Designing a nanobody against the exodeoxyribonuclease 7 small subunit

The surface this nanobody covers is made of helices and adjoining loops, with charged side chains scattered among hydrophobic ones. It belongs to the small subunit of exodeoxyribonuclease 7 from Dialister. All structures and binding effects here are predicted by computer, and none is measured in a laboratory.

Target sequence: METEKMSFEEGLQSLKEQVAMLEKGNLPLDEALKVFRDAVDVGRFCNKKLEMAETEVQKIVEDADGFTLEDFEEK

Starting nanobody: QVQLVESGGGLVQAGGSLRLSCAASGSISSIYSMGWYRQAPGKERELVAAILSVSGSTYYADSVKGRFTISRDNAKNTVYLQMNSLKPEDTAVYYCAADDLELDRQYWGQGTQVTVSS

Predicted complex (target, then binder):
């Protein structure tokens, strides 16, 4: 699955599905590892989307406060 | 409720091919996985192939890897099992199954017989 075109909500749903598939326990080892690797990739994608959303929220707050903050380390 | 209708089974010579179809209808929004299981006389039902709803990722039993391909047509809510290089050991009743994440429930079709003659 190519995660670059996935929404955050689709990523979370995909992760739920992958965990459910692993919990069924009816896959051969190689296929179970494939599910796990796919889940790790989706999880990384979801974390990146969350980081980008946090950055956008900070910019909105800075604009609403009437001044510009140079980076988030000072907060 | 989810209804699953299989088709495409039949009698085929060893080395031949069949394509199974499973059409899903009803309350399918929380189905996370669809797939095929099979059961030969005197044996337990076993997973053959599965496809995940969102990712589209596919998974197979070792005994069918390289010979069977599961695929999905989202517009028709239908999954397919392309079975190539069939062997007499593939003879079984093949069942479509759908897994519901929210209800923690599995739905089954009525099954379609596949018979592979030597």
């Amino acid at each position: 699955m190519e995660t670059e075109k996935m929404s955050f909500e689709e990523g979370l749903q995909s992760l739920k599905e992958q965990v459910a598939m692993l919990e069924k326990g009816n896959l051969p080892l190689d296929e179970a590892l494939k599910v796990f690797r796919d889940a790790v990739d989706v999880g990384r994608f979801c974390n990146k989307k969350l980081e980008m959303a946090e950055t956008e929220v900070q910019k909105i707050v800075e604009d609403a406060d009437g001044f510009t903050l140079e980076d988030f380390e000072e907060k | 409720q989810v209804q699953l209708v299989e088709s495409g089974g039949g009698l085929v010579q060893a080395g031949g091919s069949l394509r199974l179809s499973c059409a899903a209808s009803g309350s399918i929004s929380s189905i996370y996985s669809m797939g095929w299981y099979r059961q030969a006389p005197g044996k337990e039902r076993e997973l053959v192939a599965a496809i995940l709803s969102v990712s589209g990722s596919t998974y197979y039993a070792d005994s069918v890897k390289g010979r069977f391909t599961i695929s999905r047509d989202n517009a028709k809510n239908t999954v397919y099992l392309q079975m190539n290089s069939l062997k007499p050991e593939d003879t079984a009743v093949y069942y479509c199954a759908a897994d519901d994440l929210e209800l923690d429930r599995q739905y089954w079709g009525q099954g379609t017989q596949v018979t592979v003659s030597s």

Residues are numbered sequentially along each chain, without an antibody numbering scheme. Every swap is made in the nanobody, and each design is built from and compared with the current lead, initially the starting sequence.

Problem: What happens with S53G and G56L, both in CDR2?

Solution: Predicted binding is essentially unchanged, and the starting nanobody remains the lead. Gly53 keeps serine's hydrogen bond to target Glu17, which uses the backbone. Gly56 only grazes target Met1, and leucine finds no lasting partner. Elsewhere, the nanobody gains some contacts and loses others.

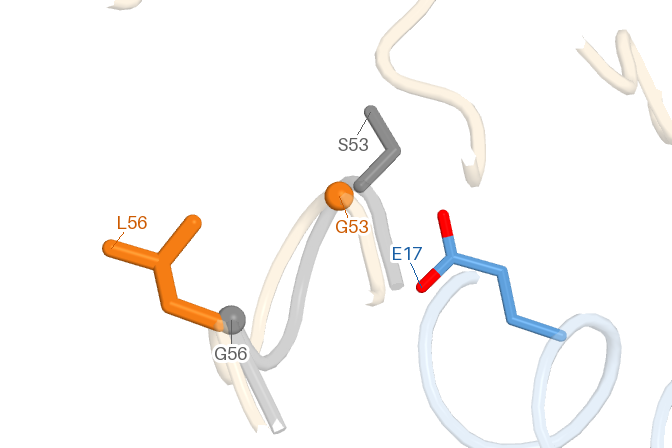
S53G and G56L beside target Glu17, with old side chains gray, new ones orange and target residues blue. Throughout, dashed lines are the polar contacts of just the one model drawn; only those that persist from model to model count as bonds in the text.

Problem: How does D99Y in CDR3 fare?

Solution: It is a poorer predicted binder. Asp99 forms a salt bridge with target Lys24, whereas the tyrosine design cannot be placed reliably on the target. Losing the negative charge opposite that lysine is a plausible cause.

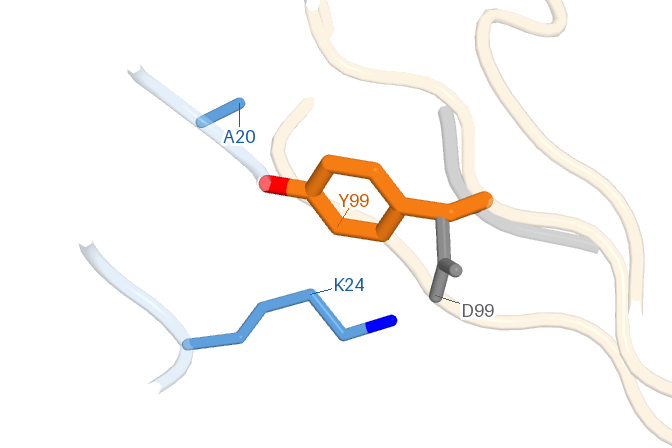
D99Y overlaid on the earlier design's pose, with target Ala20 and Lys24.

Problem: What does Y59E do in CDR2?

Solution: The swap is predicted to be damaging. Tyr59 lies against target Glu31, Lys34 and Val35 and hydrogen bonds to Asp38. With glutamate, the binding position is uncertain. It probably suits this site badly because it removes the ring and brings negative charge near acidic residues.

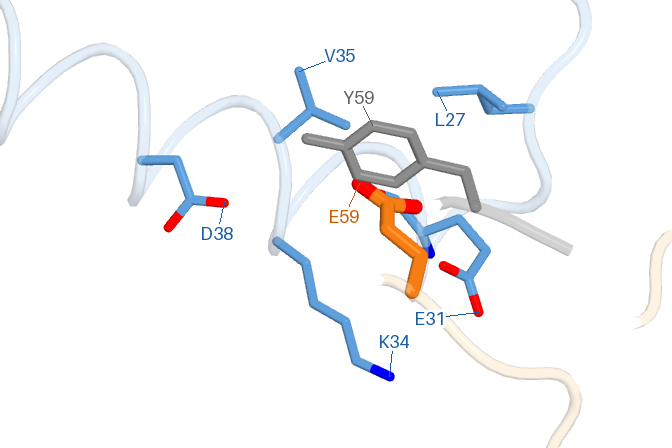
Y59E with target Leu27, Glu31, Lys34, Val35 and Asp38.

Problem: What about S55I in CDR2?

Solution: It is predicted to be tolerated, with no clear gain, so the lead stays. Ser55 skims target Met1, Ser14, Glu17 and Gln18, while isoleucine rests against Met6. That hydrophobic contact alone appears to add little.

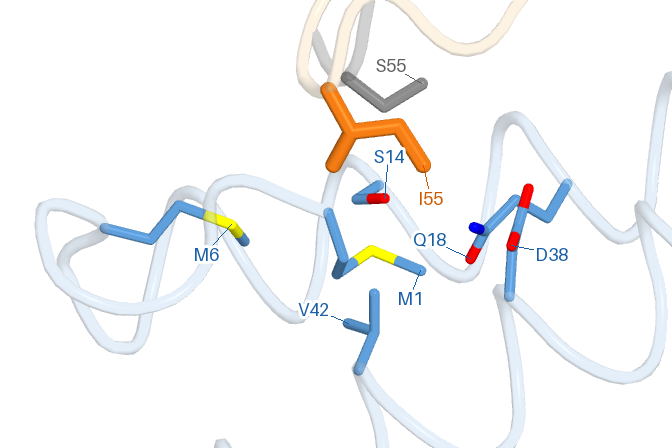
S55I with target Met1, Met6, Ser14 and Gln18.

Problem: How do Y32W in CDR1 and Y59L work together?

Solution: Predicted binding is weaker. Nanobody Tyr32 originally leans on target Glu17 and Ala20, and the new design has no dependable placement. Tryptophan adds bulk there, while Leu59 cannot make tyrosine's hydrogen bond to target Asp38. Either could be responsible.

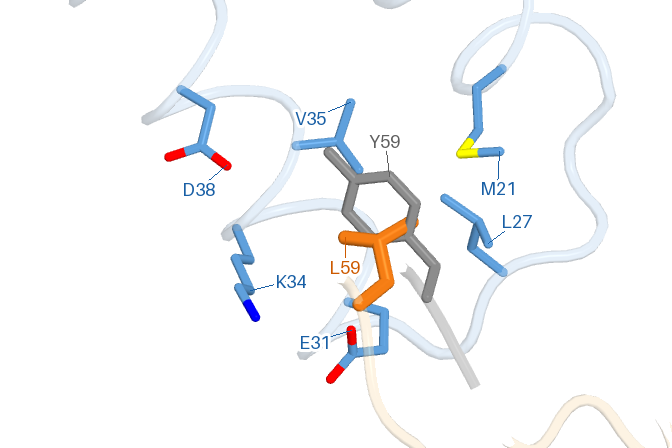
Y59L with target Met21, Leu27, Glu31, Lys34, Val35 and Asp38.

Problem: What follows from S57A in CDR2 with D99T?

Solution: The pair brings a predicted loss and leaves the complex poorly defined. Ser57 only brushes target Asp38, so the likelier cause is that neutral threonine cannot replace Asp99's salt bridge to target Lys24.

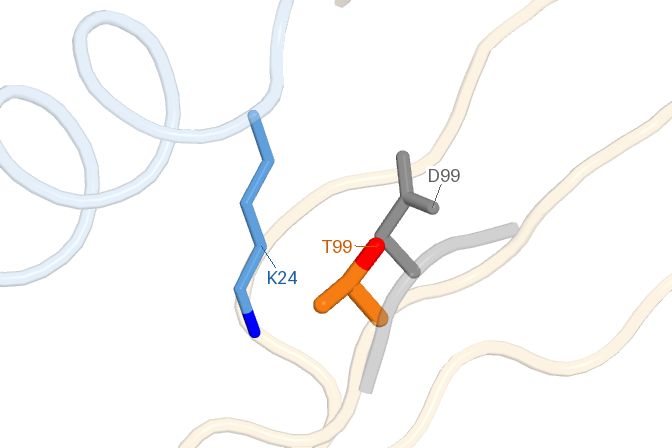
D99T with target Lys24.

Problem: What is the effect of Y32S with S53N?

Solution: This is a large predicted gain, and the design becomes the current lead. Ser32 still touches target Glu17 but gives up Ala20, and Asn53 keeps the backbone hydrogen bond to Glu17. Nanobody Ala50 now meets target Met21, while nanobody Leu52 and Leu101 reach Glu17. In exchange, nanobody Tyr37 loses its hydrogen bond to target Asn26, and nanobody Tyr59 and Lys65 pack less against target Glu31.

A smaller residue at 32 may let the loops settle differently. However, the added contacts also appear with S53G and G56L, so they do not fully explain the gain, and neither swap can take sole credit.

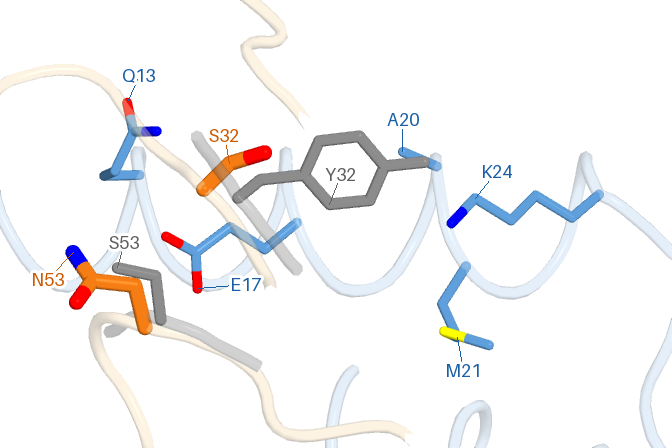
Y32S and S53N with target Gln13, Glu17, Ala20, Met21 and Lys24.

Problem: How does the lead respond to S32Y with S55T?

Solution: Predicted binding is reduced. Tyr32 recovers target Ala20, and Thr55 forms a backbone-to-backbone hydrogen bond with target Met1. Some starting contacts return, but nanobody Leu47, Ala50 and Leu52 lose their packing against target Leu27, Met21 and Glu17, respectively. This fits a preference for serine at 32, though threonine may contribute.

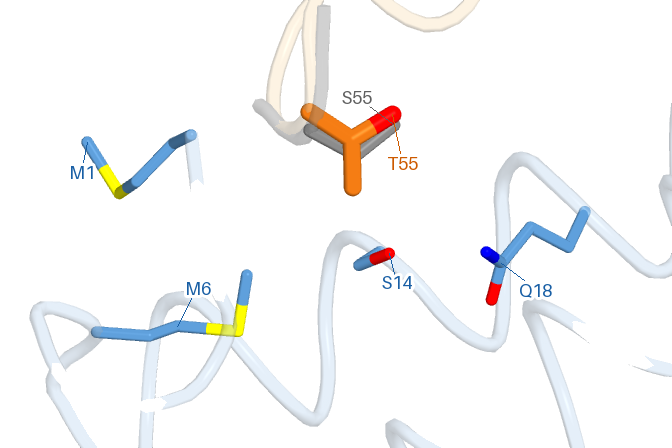
S55T with target Met1, Met6, Ser14 and Gln18.

Problem: What do L52F and S57Y do in CDR2?

Solution: They give a much poorer predicted binder, with no trustworthy binding geometry. In the lead, Leu52 nestles against target Glu17, Gln18 and Met21, and Ser57 lies at the edge of Asp38. Aromatic rings may be too bulky at one or both positions.

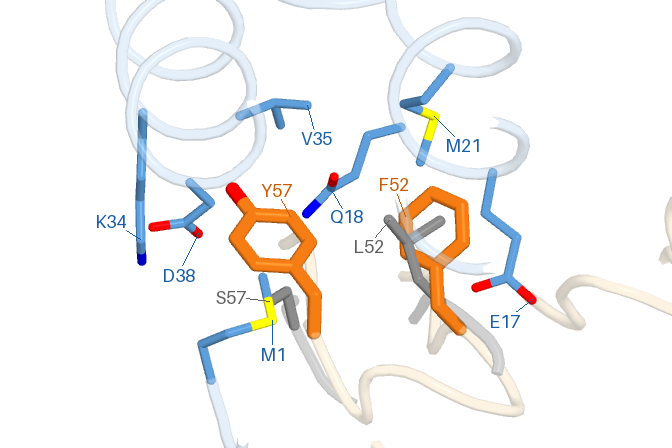
S57Y and L52F with target Glu17, Gln18, Met21, Lys34, Val35 and Asp38.

Problem: How does T58I in CDR2 compare?

Solution: Predicted binding is far weaker. Isoleucine retains threonine's backbone hydrogen bond to target Lys34, and the only contact lost is between framework Leu47 and target Leu27. The contacts do not explain so large a drop.

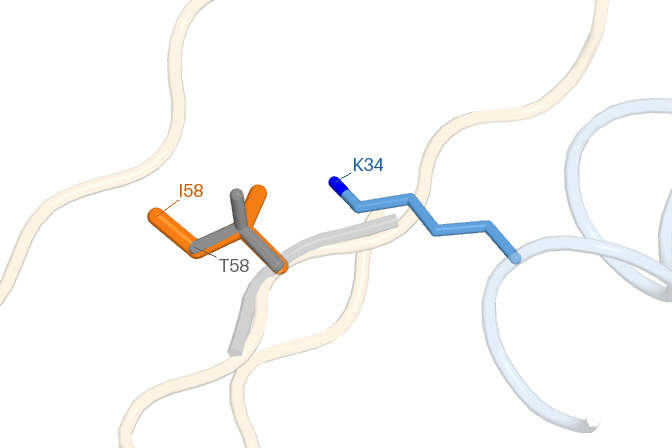
T58I with target Lys34.

Problem: What comes of Y59A with L101W in CDR3?

Solution: The result is a large predicted loss. Ala59 keeps target Leu27 but loses Lys34, Val35 and the hydrogen bond to Asp38. Trp101 touches target Gln13 in place of leucine's Lys16, Glu17 and Ala20. Framework Lys65 regains packing against target Glu31, while framework Leu47 leaves target Leu27. Both swaps shed contacts, so both may matter.

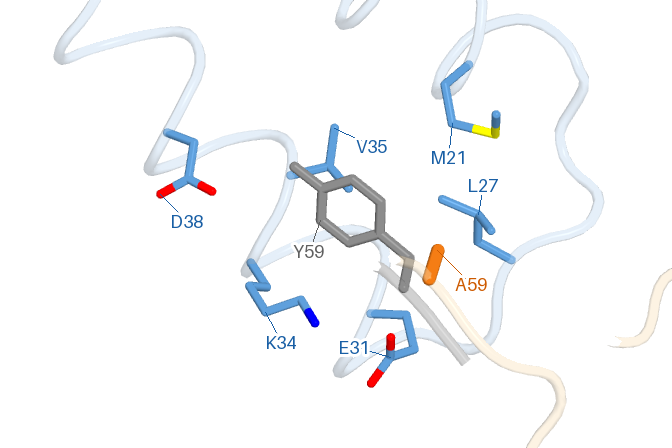
Y59A with target Met21, Leu27, Glu31, Lys34, Val35 and Asp38.

Problem: What happens with N53D and V54H in CDR2?

Solution: They are predicted to be highly damaging, and no reliable complex emerges. In the lead, both positions hydrogen bond through the backbone to target Glu17, and Val54 fits against Glu10, Gln13, Ser14 and Glu17. Aspartate may repel this acidic patch, and histidine may not fit valine's space.

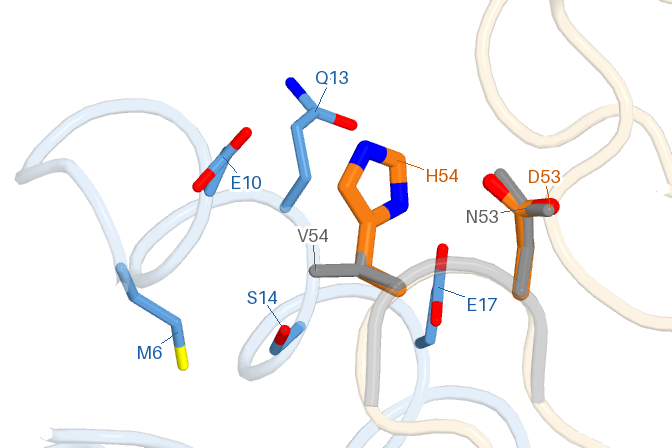
V54H and N53D with target Met6, Glu10, Gln13, Ser14 and Glu17.

Problem: How do A50S and Y59F in CDR2 fare?

Solution: Predicted binding is sharply reduced. Ser50 hardly reaches target Met21, which alanine rests against. Phe59 adds target Met21 and Glu31 to tyrosine's packing partners, but lacks the hydroxyl that bonds to Asp38. Nanobody Leu47 again loses target Leu27. The wider ring contact apparently cannot offset the missing hydroxyl, the polar residue at 50, or both.

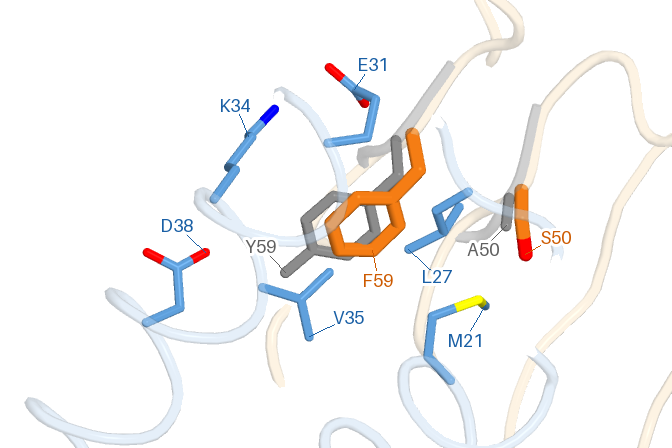
Y59F and A50S with target Met21, Leu27, Glu31, Lys34, Val35 and Asp38.

Problem: What does A50P do?

Solution: Predicted binding is stronger, and this design becomes the current lead. Proline keeps alanine's contact with target Met21 and also reaches Leu27. Its compact nonpolar ring probably fills this hydrophobic spot more fully.

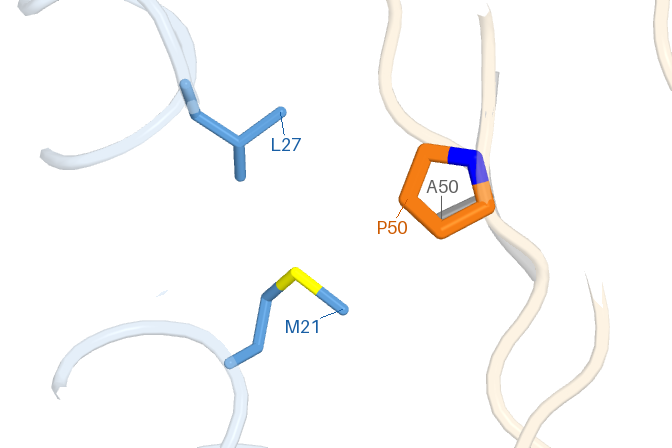
A50P with target Met21 and Leu27.

Problem: What is the effect of S57F with T58Y?

Solution: The pair causes a large predicted loss, and the nanobody's placement becomes doubtful. The rings replace small residues, Ser57 near target Asp38 and Thr58 with its backbone bond to target Lys34. Crowding is plausible, as is the loss of threonine itself, given T58I.

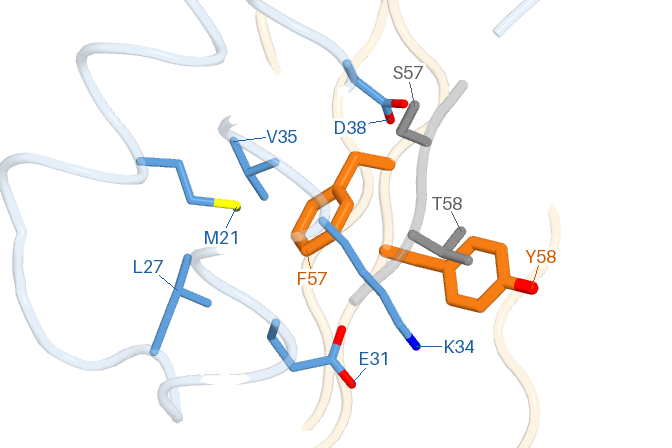
S57F and T58Y with target Met21, Leu27, Glu31, Lys34, Val35 and Asp38.

Problem: How do S32K and S55D compare with the lead?

Solution: Predicted binding is much weaker, with no convincing arrangement of the two proteins. Ser32 touches target Glu17, and Ser55 lies loosely by Ser14, Glu17 and Gln18. Lysine may be too long at 32 despite its complementary charge, or Asp55 may repel target Glu17.

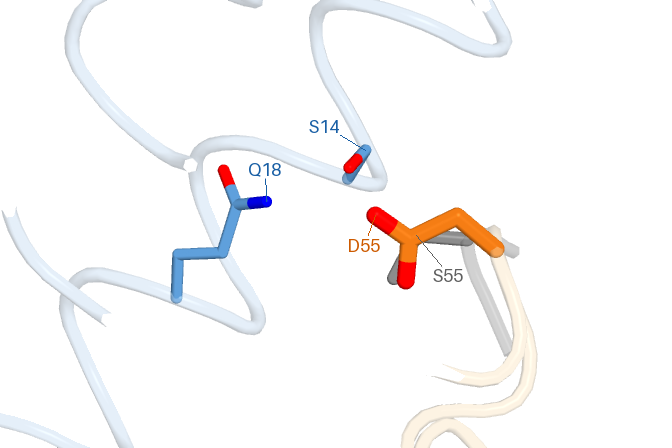
S55D overlaid on the earlier design's pose, with target Ser14 and Gln18.

Problem: What do S55M and S57K do together?

Solution: They are predicted to be advantageous and are carried forward. Where both serines make only glancing contact, Met55 lies against target Thr3, Met6 and Ser14 and shares a backbone hydrogen bond with Met1, while Lys57 forms a salt bridge with target Asp38. Nanobody Leu101 loses target Glu17. Long, flexible side chains seem to reach partners that serine cannot, although their separate contributions are unknown.

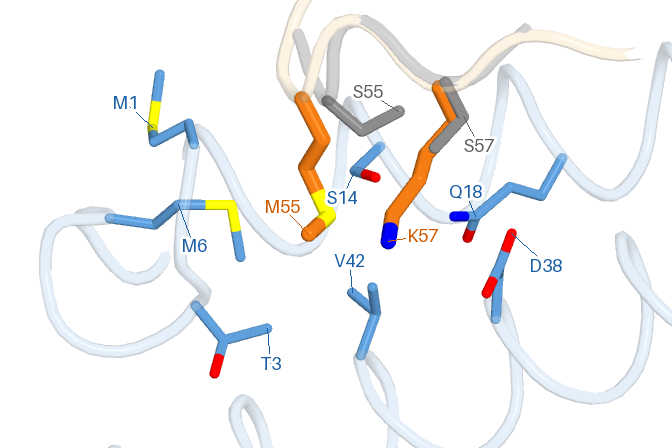
S55M and S57K with target Met1, Thr3, Met6, Ser14, Gln18 and Asp38.

This design is the best overall. It carries Y32S, A50P, S53N, S55M and S57K, and is a far better predicted binder than the start, with a confidently modelled interface.

Final nanobody: QVQLVESGGGLVQAGGSLRLSCAASGSISSISSMGWYRQAPGKERELVAPILNVMGKTYYADSVKGRFTISRDNAKNTVYLQMNSLKPEDTAVYYCAADDLELDRQYWGQGTQVTVSS

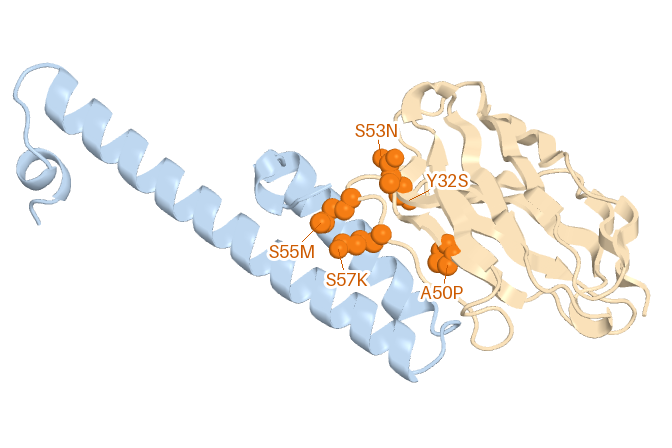
The final complex, with the target pale blue, the nanobody pale orange and side chains that differ from the start as orange spheres.

For this target, the predictions favor an interface carried mainly by CDR2. Around target Glu17, they favor small Ser32, neutral Asn53 and aliphatic Leu52 and Val54, with backbone hydrogen bonds from 53 and 54. Compact, nonpolar Pro50 suits target Met21, and flexible Met55 suits the patch around target Met6. Target Asp38 is best met by positive Lys57 and the hydroxyl of Tyr59, with Thr58 kept between them.

Outside that loop, the modelled interface pairs nanobody Asp99 with target Lys24 and nanobody Lys65 with target Glu31, while nanobody Leu47 and Leu101 supply packing. The predictions argue against replacing Thr58, Tyr59 or Asp99. With less certainty, because these swaps come in pairs, they also disfavor bulky residues at 32, rings at 52, 54, 57 and 101, a polar residue at 50, and added negative charge near target Glu17.